Client: Which surface does my minibinder cover on its target, the reverse transcriptase zinc-binding domain-containing protein from Microthlaspi erraticum?

The target is MDVNCLLCNVGLENRDHFLFDCEASWRIWSAVARRCNITPLRSWPQSLEQMRTLSSGKLWKRLTLLAWQASIYWIWSERNGRLHRGIFTPETTIVSSIDRQIRNRIASYRDTNTVVASRLLQLWISSAP

The starting binder is MSKKEKEEKEFLEIFREILDLNDDLDMLDFAYEMFTKKISNYSPEAKKKMKEIYEEEKKKFKQ

Predicted complex (target, then binder):
């Protein structure tokens, strides 16, 4: 296997490349991370440690973790779609899907804590480019 | 190891690392619900391991 990564068509198809040494996944995570006011880290061990040691306030920490998990999920979903179905999704669509998932989760909090839901949504919307 | 088995093993490693980071039940459930939604075509064995990981992590919040 001379070219292995399904997202960038360069580099090896393994976890450490996929998250986030791969140029395609890095662009996606970087775009999302910018909205969380963090400097994203490119290697999986560093990214994992960054999430473990977030020092921001509780609302920003929750947003960052939601965004990070959603980014990983949608990047993985795109990899699977390419691998199993031959379906390619534009990066802008992937970023939009991540945004929608974050918004949907925030909206679900309205039933249990309307104040937290409003504050999280305000933070997320105000960070939009 | 088959391509599918490699994919499922990589996924399970990532999944466990992600779940271990979550510090409340809401965040744990967000991760579990999200990731299980797109793996319907994974082997029954992989799905079972995902549930085991989730239940194991969930026990941390019963204290």

Consultant: A mostly helical face where aromatic and aliphatic side chains lie among arginines. The binder's first helix covers the target's R15, W44, L48 and W76, its connecting loop passes K61 and R62, and its second helix meets L66, Y73 and R105. All structures here, and all verdicts on binding, are computed rather than measured. Swaps always name binder residues, and each mutant is compared with the parent, the best design so far.

Client: What about F11M+I14V? Both old residues touch the target's W76, and I14 also meets R15, L19 and W44.

Consultant: The pair is predicted to be tolerated, and the parent stays. M11 still reaches W76, while V14 keeps the other partners. Remaining hydrophobic may be enough here.

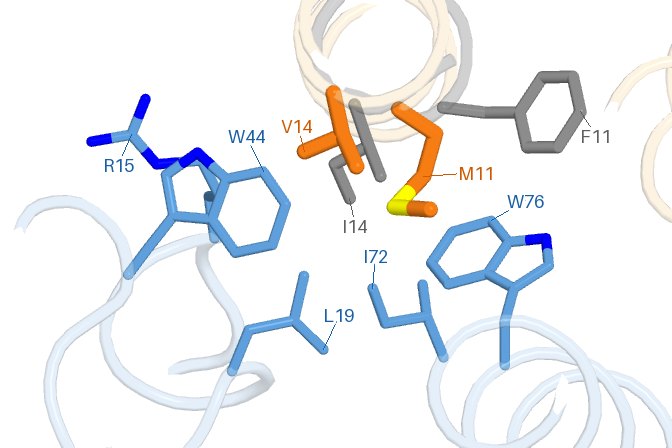
F11M+I14V near the target's R15, L19, W44 and W76, with old side chains gray, new ones orange and target residues blue. The close-ups each come from a single predicted structure, whose polar contacts are dashed; the discussion ignores those that don't recur across predictions.

Client: And S40K? This loop serine has no lasting contact with the target.

Consultant: No real change is expected. Lysine finds no partner either, presumably being too far away.

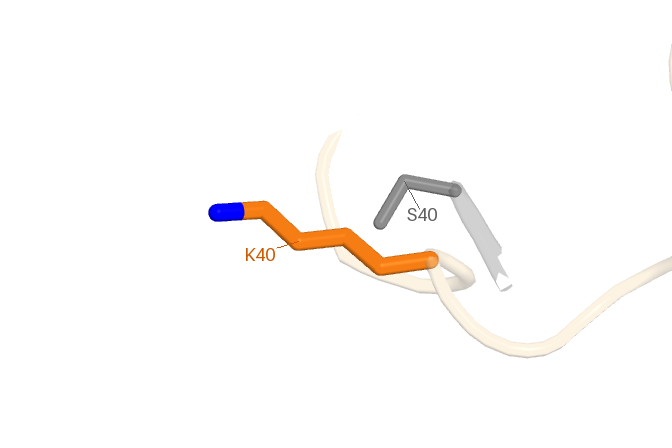
S40K, with no target residue near enough to draw.

Client: What does D23Y+M27L do? D23, in the loop, pairs with the target's K61, and M27, in the second helix, lies against R62, L65 and L66.

Consultant: It is expected to help, and becomes the parent. Y23 rests on the target's K61 and L65 and hydrogen-bonds to the backbone of M51 and R52, while L27 keeps L65 and L66. Burying a ring may be worth more than an exposed salt bridge, though neither swap can be credited alone.

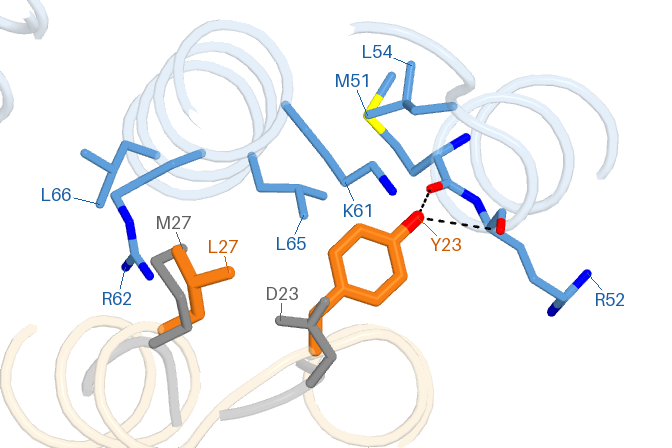
D23Y+M27L with the target's M51, R52, K61, R62, L65 and L66.

Client: How about E13M? In this parent, the binder's E13 only grazes the target's R15.

Consultant: The effect is predicted to be neutral. Methionine grazes R15 too, suggesting a peripheral position.

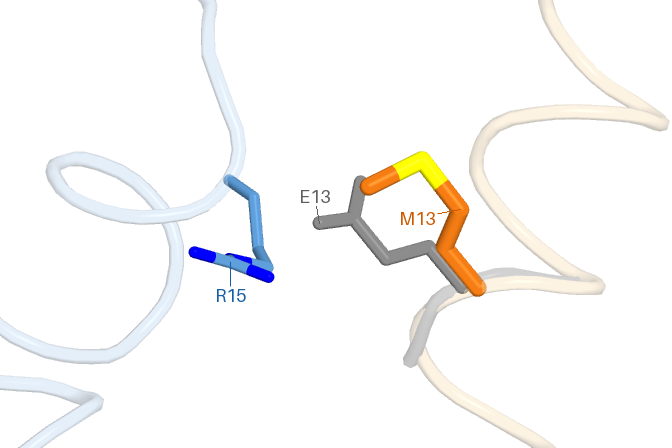
E13M beside the target's R15.

Client: Take E10K. This first-helix glutamate touches the target's R15 and W76, hydrogen-bonds to R15's backbone and pairs with R79.

Consultant: The charge reversal is predicted to be tolerated. K10 keeps only the packing against R15, so the salt bridge probably contributes little, or small gains elsewhere offset it.

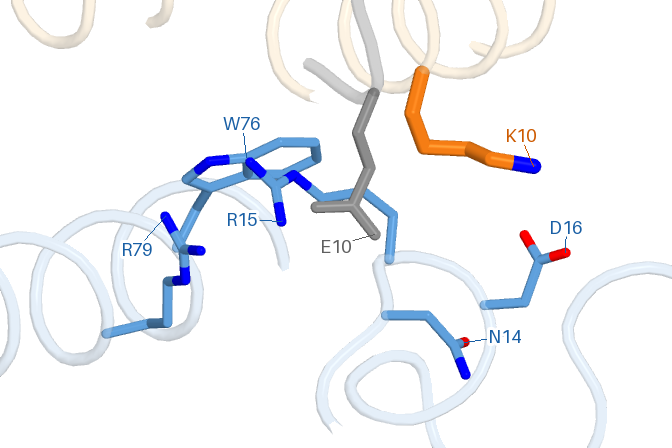
E10K near the target's R15, W76 and R79.

Client: And E17I? E17 forms a salt bridge with the target's R15, hydrogen-bonds to W44, and leans on W44 and L48.

Consultant: Binding is expected to stay much the same. Isoleucine gives up the polar bonds but still covers W44 and L48, which may be this position's main job.

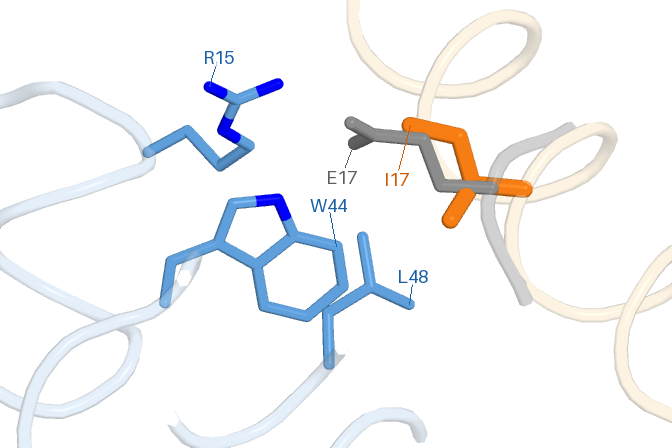
E17I with the target's R15, W44 and L48.

Client: What of E10R+E13D, changing the glutamate paired with the target's R79 and the one skimming R15?

Consultant: This too is predicted to be tolerated. R10 touches R15 and pairs with the target's own E13, but brings positive charge near R79, so the effects may cancel. The binder's D13 has no stable partner.

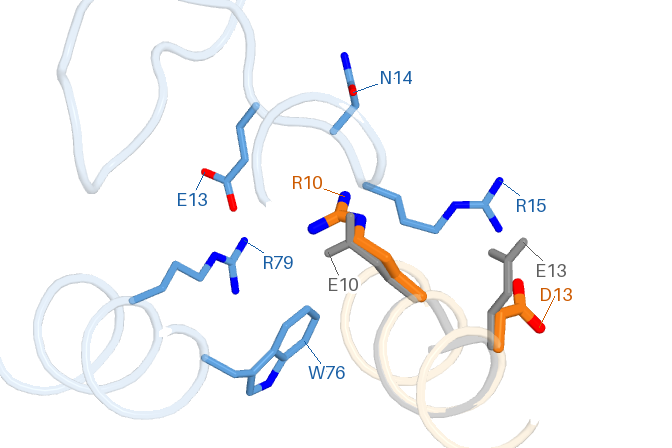
E10R+E13D near the target's E13, R15 and R79.

Client: Consider E13K+F30L. The binder's E13 hardly reaches the target's R15, while F30, in the second helix, nestles among L66, Q69, Q101 and R105.

Consultant: That mutant is expected to hurt, so the parent stands. K13 makes no steady contact. L30 leaves the ring's site, touching the target's Y109 and making a backbone hydrogen bond with R105, and the binder's D26 loses its salt bridge to R62. Losing the ring is the likelier cause, although the swaps come together.

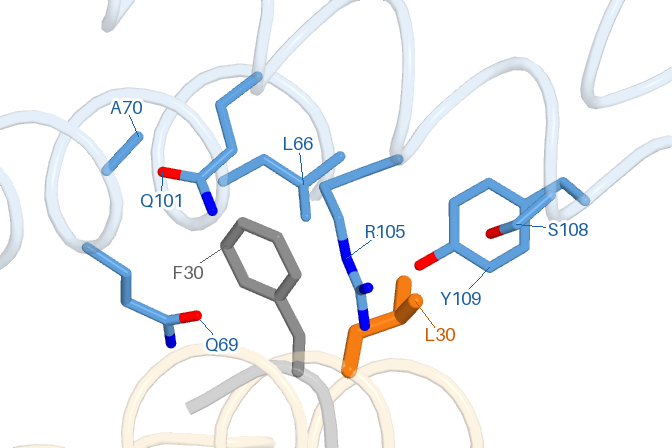
F30L with the target's L66, Q69, Q101, R105 and Y109.

Client: What about E7T+E10Q? E7 touches the target's W76 and hydrogen-bonds to H84, and E10 meets R15, W76 and R79.

Consultant: It is predicted to make little difference. T7 stays on W76 and bonds to R79 instead, while Q10 only brushes N14 and R15. Neither negative charge appears essential.

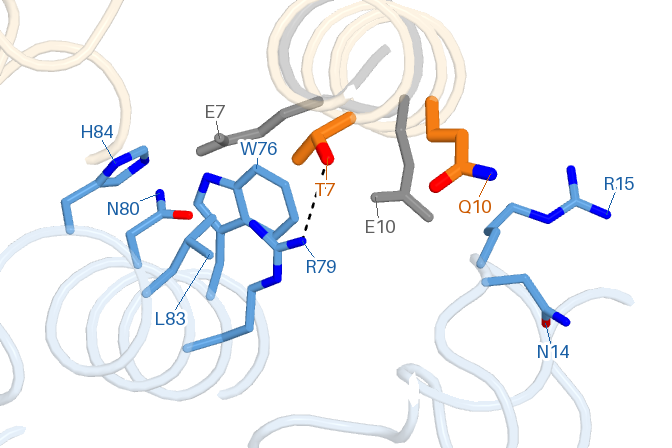
E7T+E10Q near the target's N14, R15, W76, R79 and H84.

Client: And L21V+K38E? L21, at the end of the first helix, sits against the target's L48, R52 and W68. K38, in the second, lies on Y73 and S77.

Consultant: The combination is predicted to be severely damaging. The binder adopts another pose, with V21 on the target's L66 and E38 on W44. A shortened side chain may no longer anchor the first helix, but such a rearrangement makes blame hard to assign.

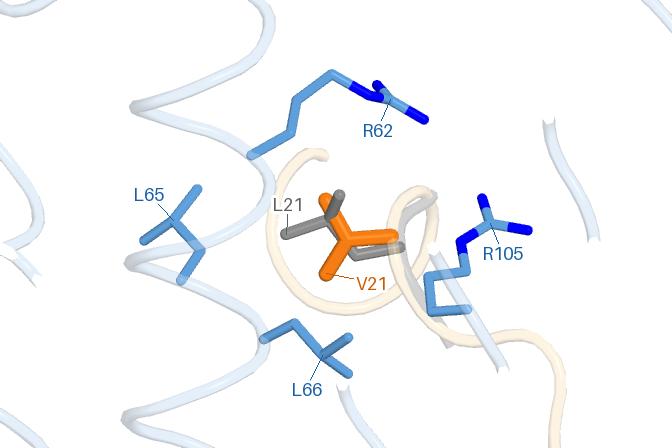
L21V near the target's R62, L65, L66 and R105, with the parent overlaid on the mutant's pose.

Client: How does E10L fare, replacing the glutamate that contacts the target's R15, W76 and R79?

Consultant: It is predicted to be advantageous, and this mutant is the new parent. L10 packs against the target's E13, N14, R15 and W76. Lysine, arginine and glutamine all lose W76, and glutamate holds it with a charged group. The site therefore seems to prefer nonpolar bulk against the tryptophan and the arginine's carbon chain.

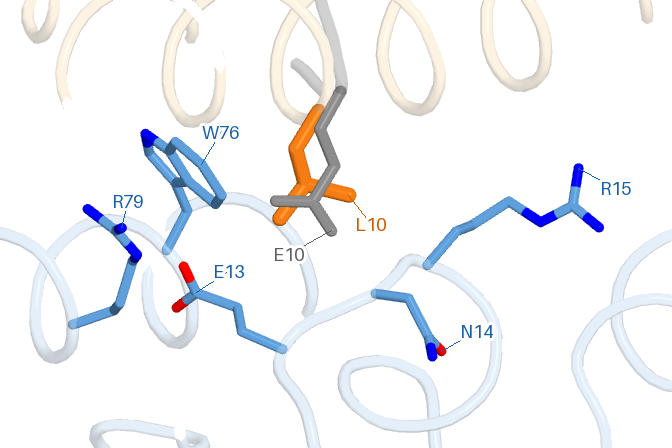
E10L with the target's E13, N14, R15, W76 and R79.

Client: What about E17Q? Here E17 touches the target's R15 and W44, with a salt bridge to one and a hydrogen bond to the other.

Consultant: Expect no appreciable change in predicted binding. Glutamine hydrogen-bonds to both and covers W44 and L48. As with isoleucine, the charge looks dispensable.

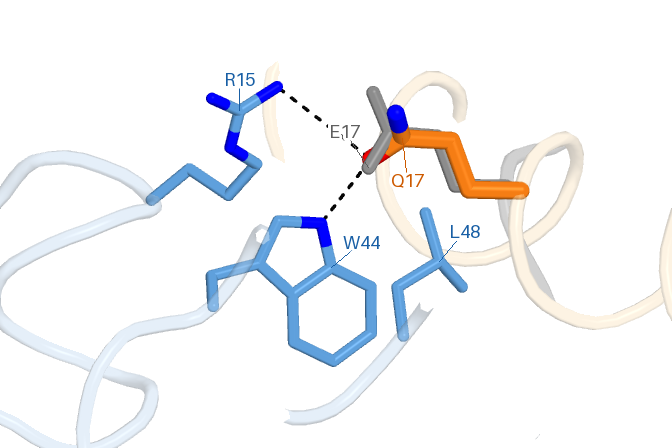
E17Q beside the target's R15, W44 and L48.

Client: And I14Y+Y23R? I14 now contacts the target's F18, L19 and W76. Y23 lies on K61 and L65 and bonds to the backbone of M51 and R52.

Consultant: Together they are expected to hurt. Y14 trades W76 for R15 and W44 and bonds to the backbone of R15 and L19, but R23 holds nothing steadily. Replacing a well-seated ring with a positive charge near the target's K61 and R62 is a plausible cause, though crowding by Y14 cannot be excluded.

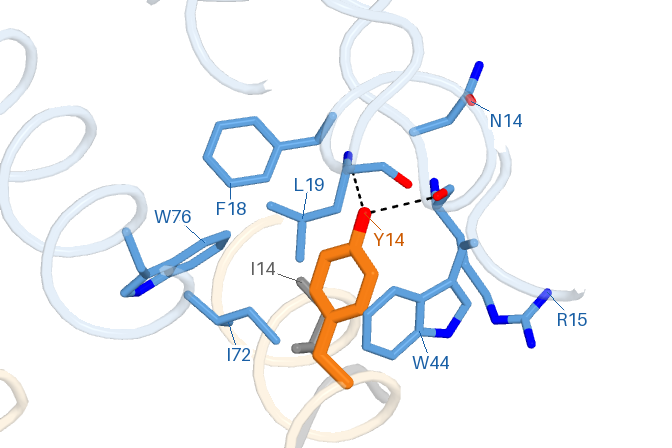
I14Y with the target's R15, F18, L19, W44 and W76.

Client: What happens with L10A+M34L? L10 covers the target's E13, N14, R15 and W76, and M34, in the second helix, meets Q69, A70, Y73 and Q101.

Consultant: This one is predicted to be damaging. L34 keeps methionine's partners, but A10 loses leucine's, and the binder's E7 lets go of W76, R79 and H84. That points toward alanine being too small, without isolating it.

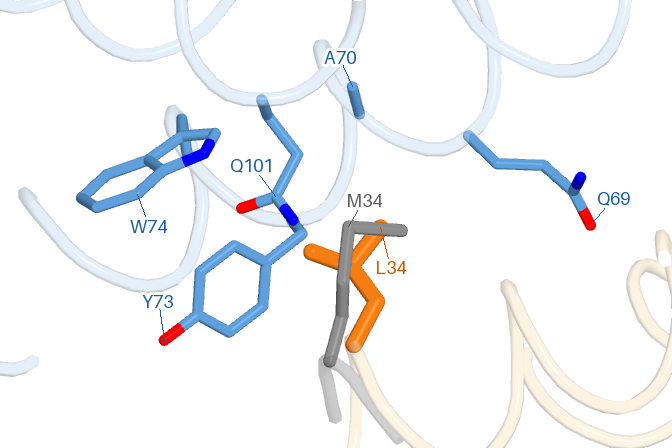
M34L among the target's Q69, A70, Y73 and Q101.

Client: Consider N22A+K38E. N22, in the loop, has no steady partner in this parent. K38 touches the target's Y73 and S77 and hydrogen-bonds to S77.

Consultant: The pair is expected to help, and takes over as parent. A22 just brushes the target's Q69, while E38 hydrogen-bonds to Y73, S77 and N80 and packs against Y73, W76 and S77. A carboxylate suits these hydrogen-bond donors, though N22A may share the credit. The result also casts suspicion on L21V in the earlier change of pose. The binder's Y23 loses its backbone bonds but gains R62, so its packing may matter more.

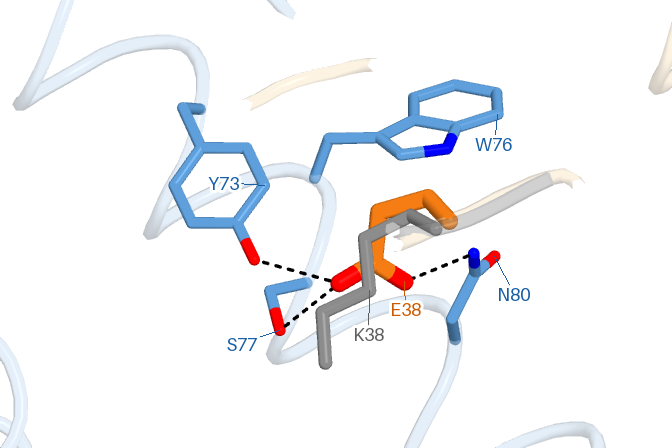
K38E with the target's Y73, W76, S77 and N80.

Client: And E17Q+I18V? E17 engages the target's R15, W44 and L48, and its neighbor I18 rests on W68, Q69 and I72.

Consultant: Both together are predicted to be tolerated. Q17 again hydrogen-bonds to R15 and W44, and V18 keeps isoleucine's partners, so a slightly smaller branched side chain apparently suffices.

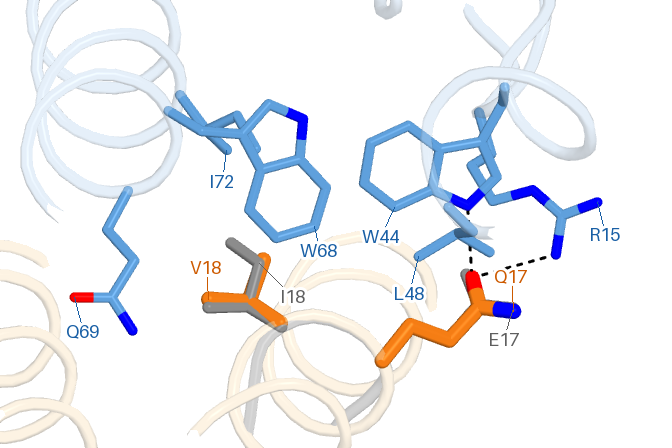
E17Q+I18V near the target's R15, W44, L48, W68, Q69 and I72.

Client: What about M34A, removing the side chain that spans the target's Q69, A70, Y73 and Q101?

Consultant: It is expected to leave binding about level. Alanine retains only Y73, and the contacts do not explain why the loss costs so little. It does fit L10A being the culprit in L10A+M34L.

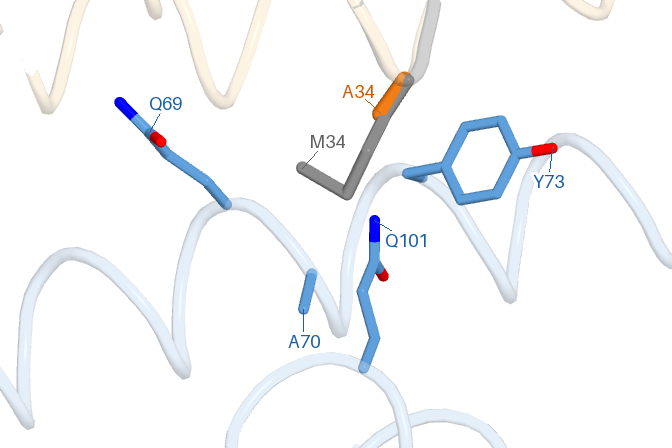
M34A beside the target's Q69, A70, Y73 and Q101.

Client: Which design comes out best?

Consultant: The one carrying E10L+N22A+D23Y+M27L+K38E. It is predicted to bind far better than the start, with a confidently modelled interface.

Its sequence is MSKKEKEEKLFLEIFREILDLAYDLDLLDFAYEMFTKEISNYSPEAKKKMKEIYEEEKKKFKQ

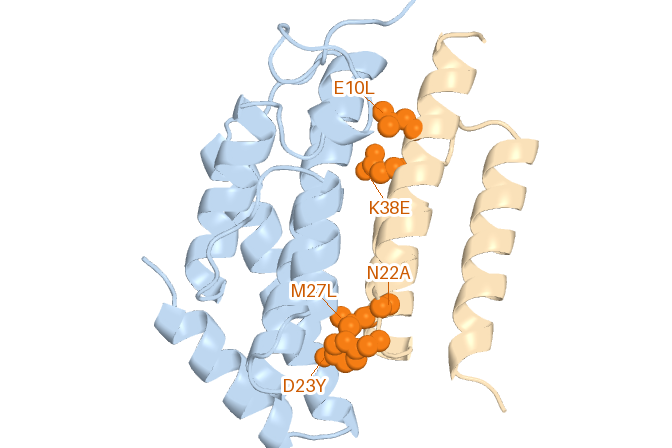
The whole final complex, with the target pale blue, the binder pale orange and side chains that differ from the start as orange spheres.

Client: So what does this target want from a binder?

Consultant: The predictions favor nonpolar coverage, with polar groups where they find partners. The clearest case is leucine at binder position 10, against the target's R15 and W76. With less certainty, since these swaps come in pairs, they favor leucine at 21 against L48 and W68, tyrosine at 23 and leucine at 27 around L65, phenylalanine at 30 between L66 and R105, and glutamate at 38 facing Y73, S77 and N80, alongside alanine at 22.

Binder positions 11, 14 and 18 accept somewhat smaller hydrophobic side chains, and 13, 17, 34 and 40 look permissive. The binder's D24, D26 and E33 pair with the target's R62 or R105, but their importance is untested. The predictions argue against shrinking the side chains at 10, 21 or 30, and against combining tyrosine at 14 with arginine at 23.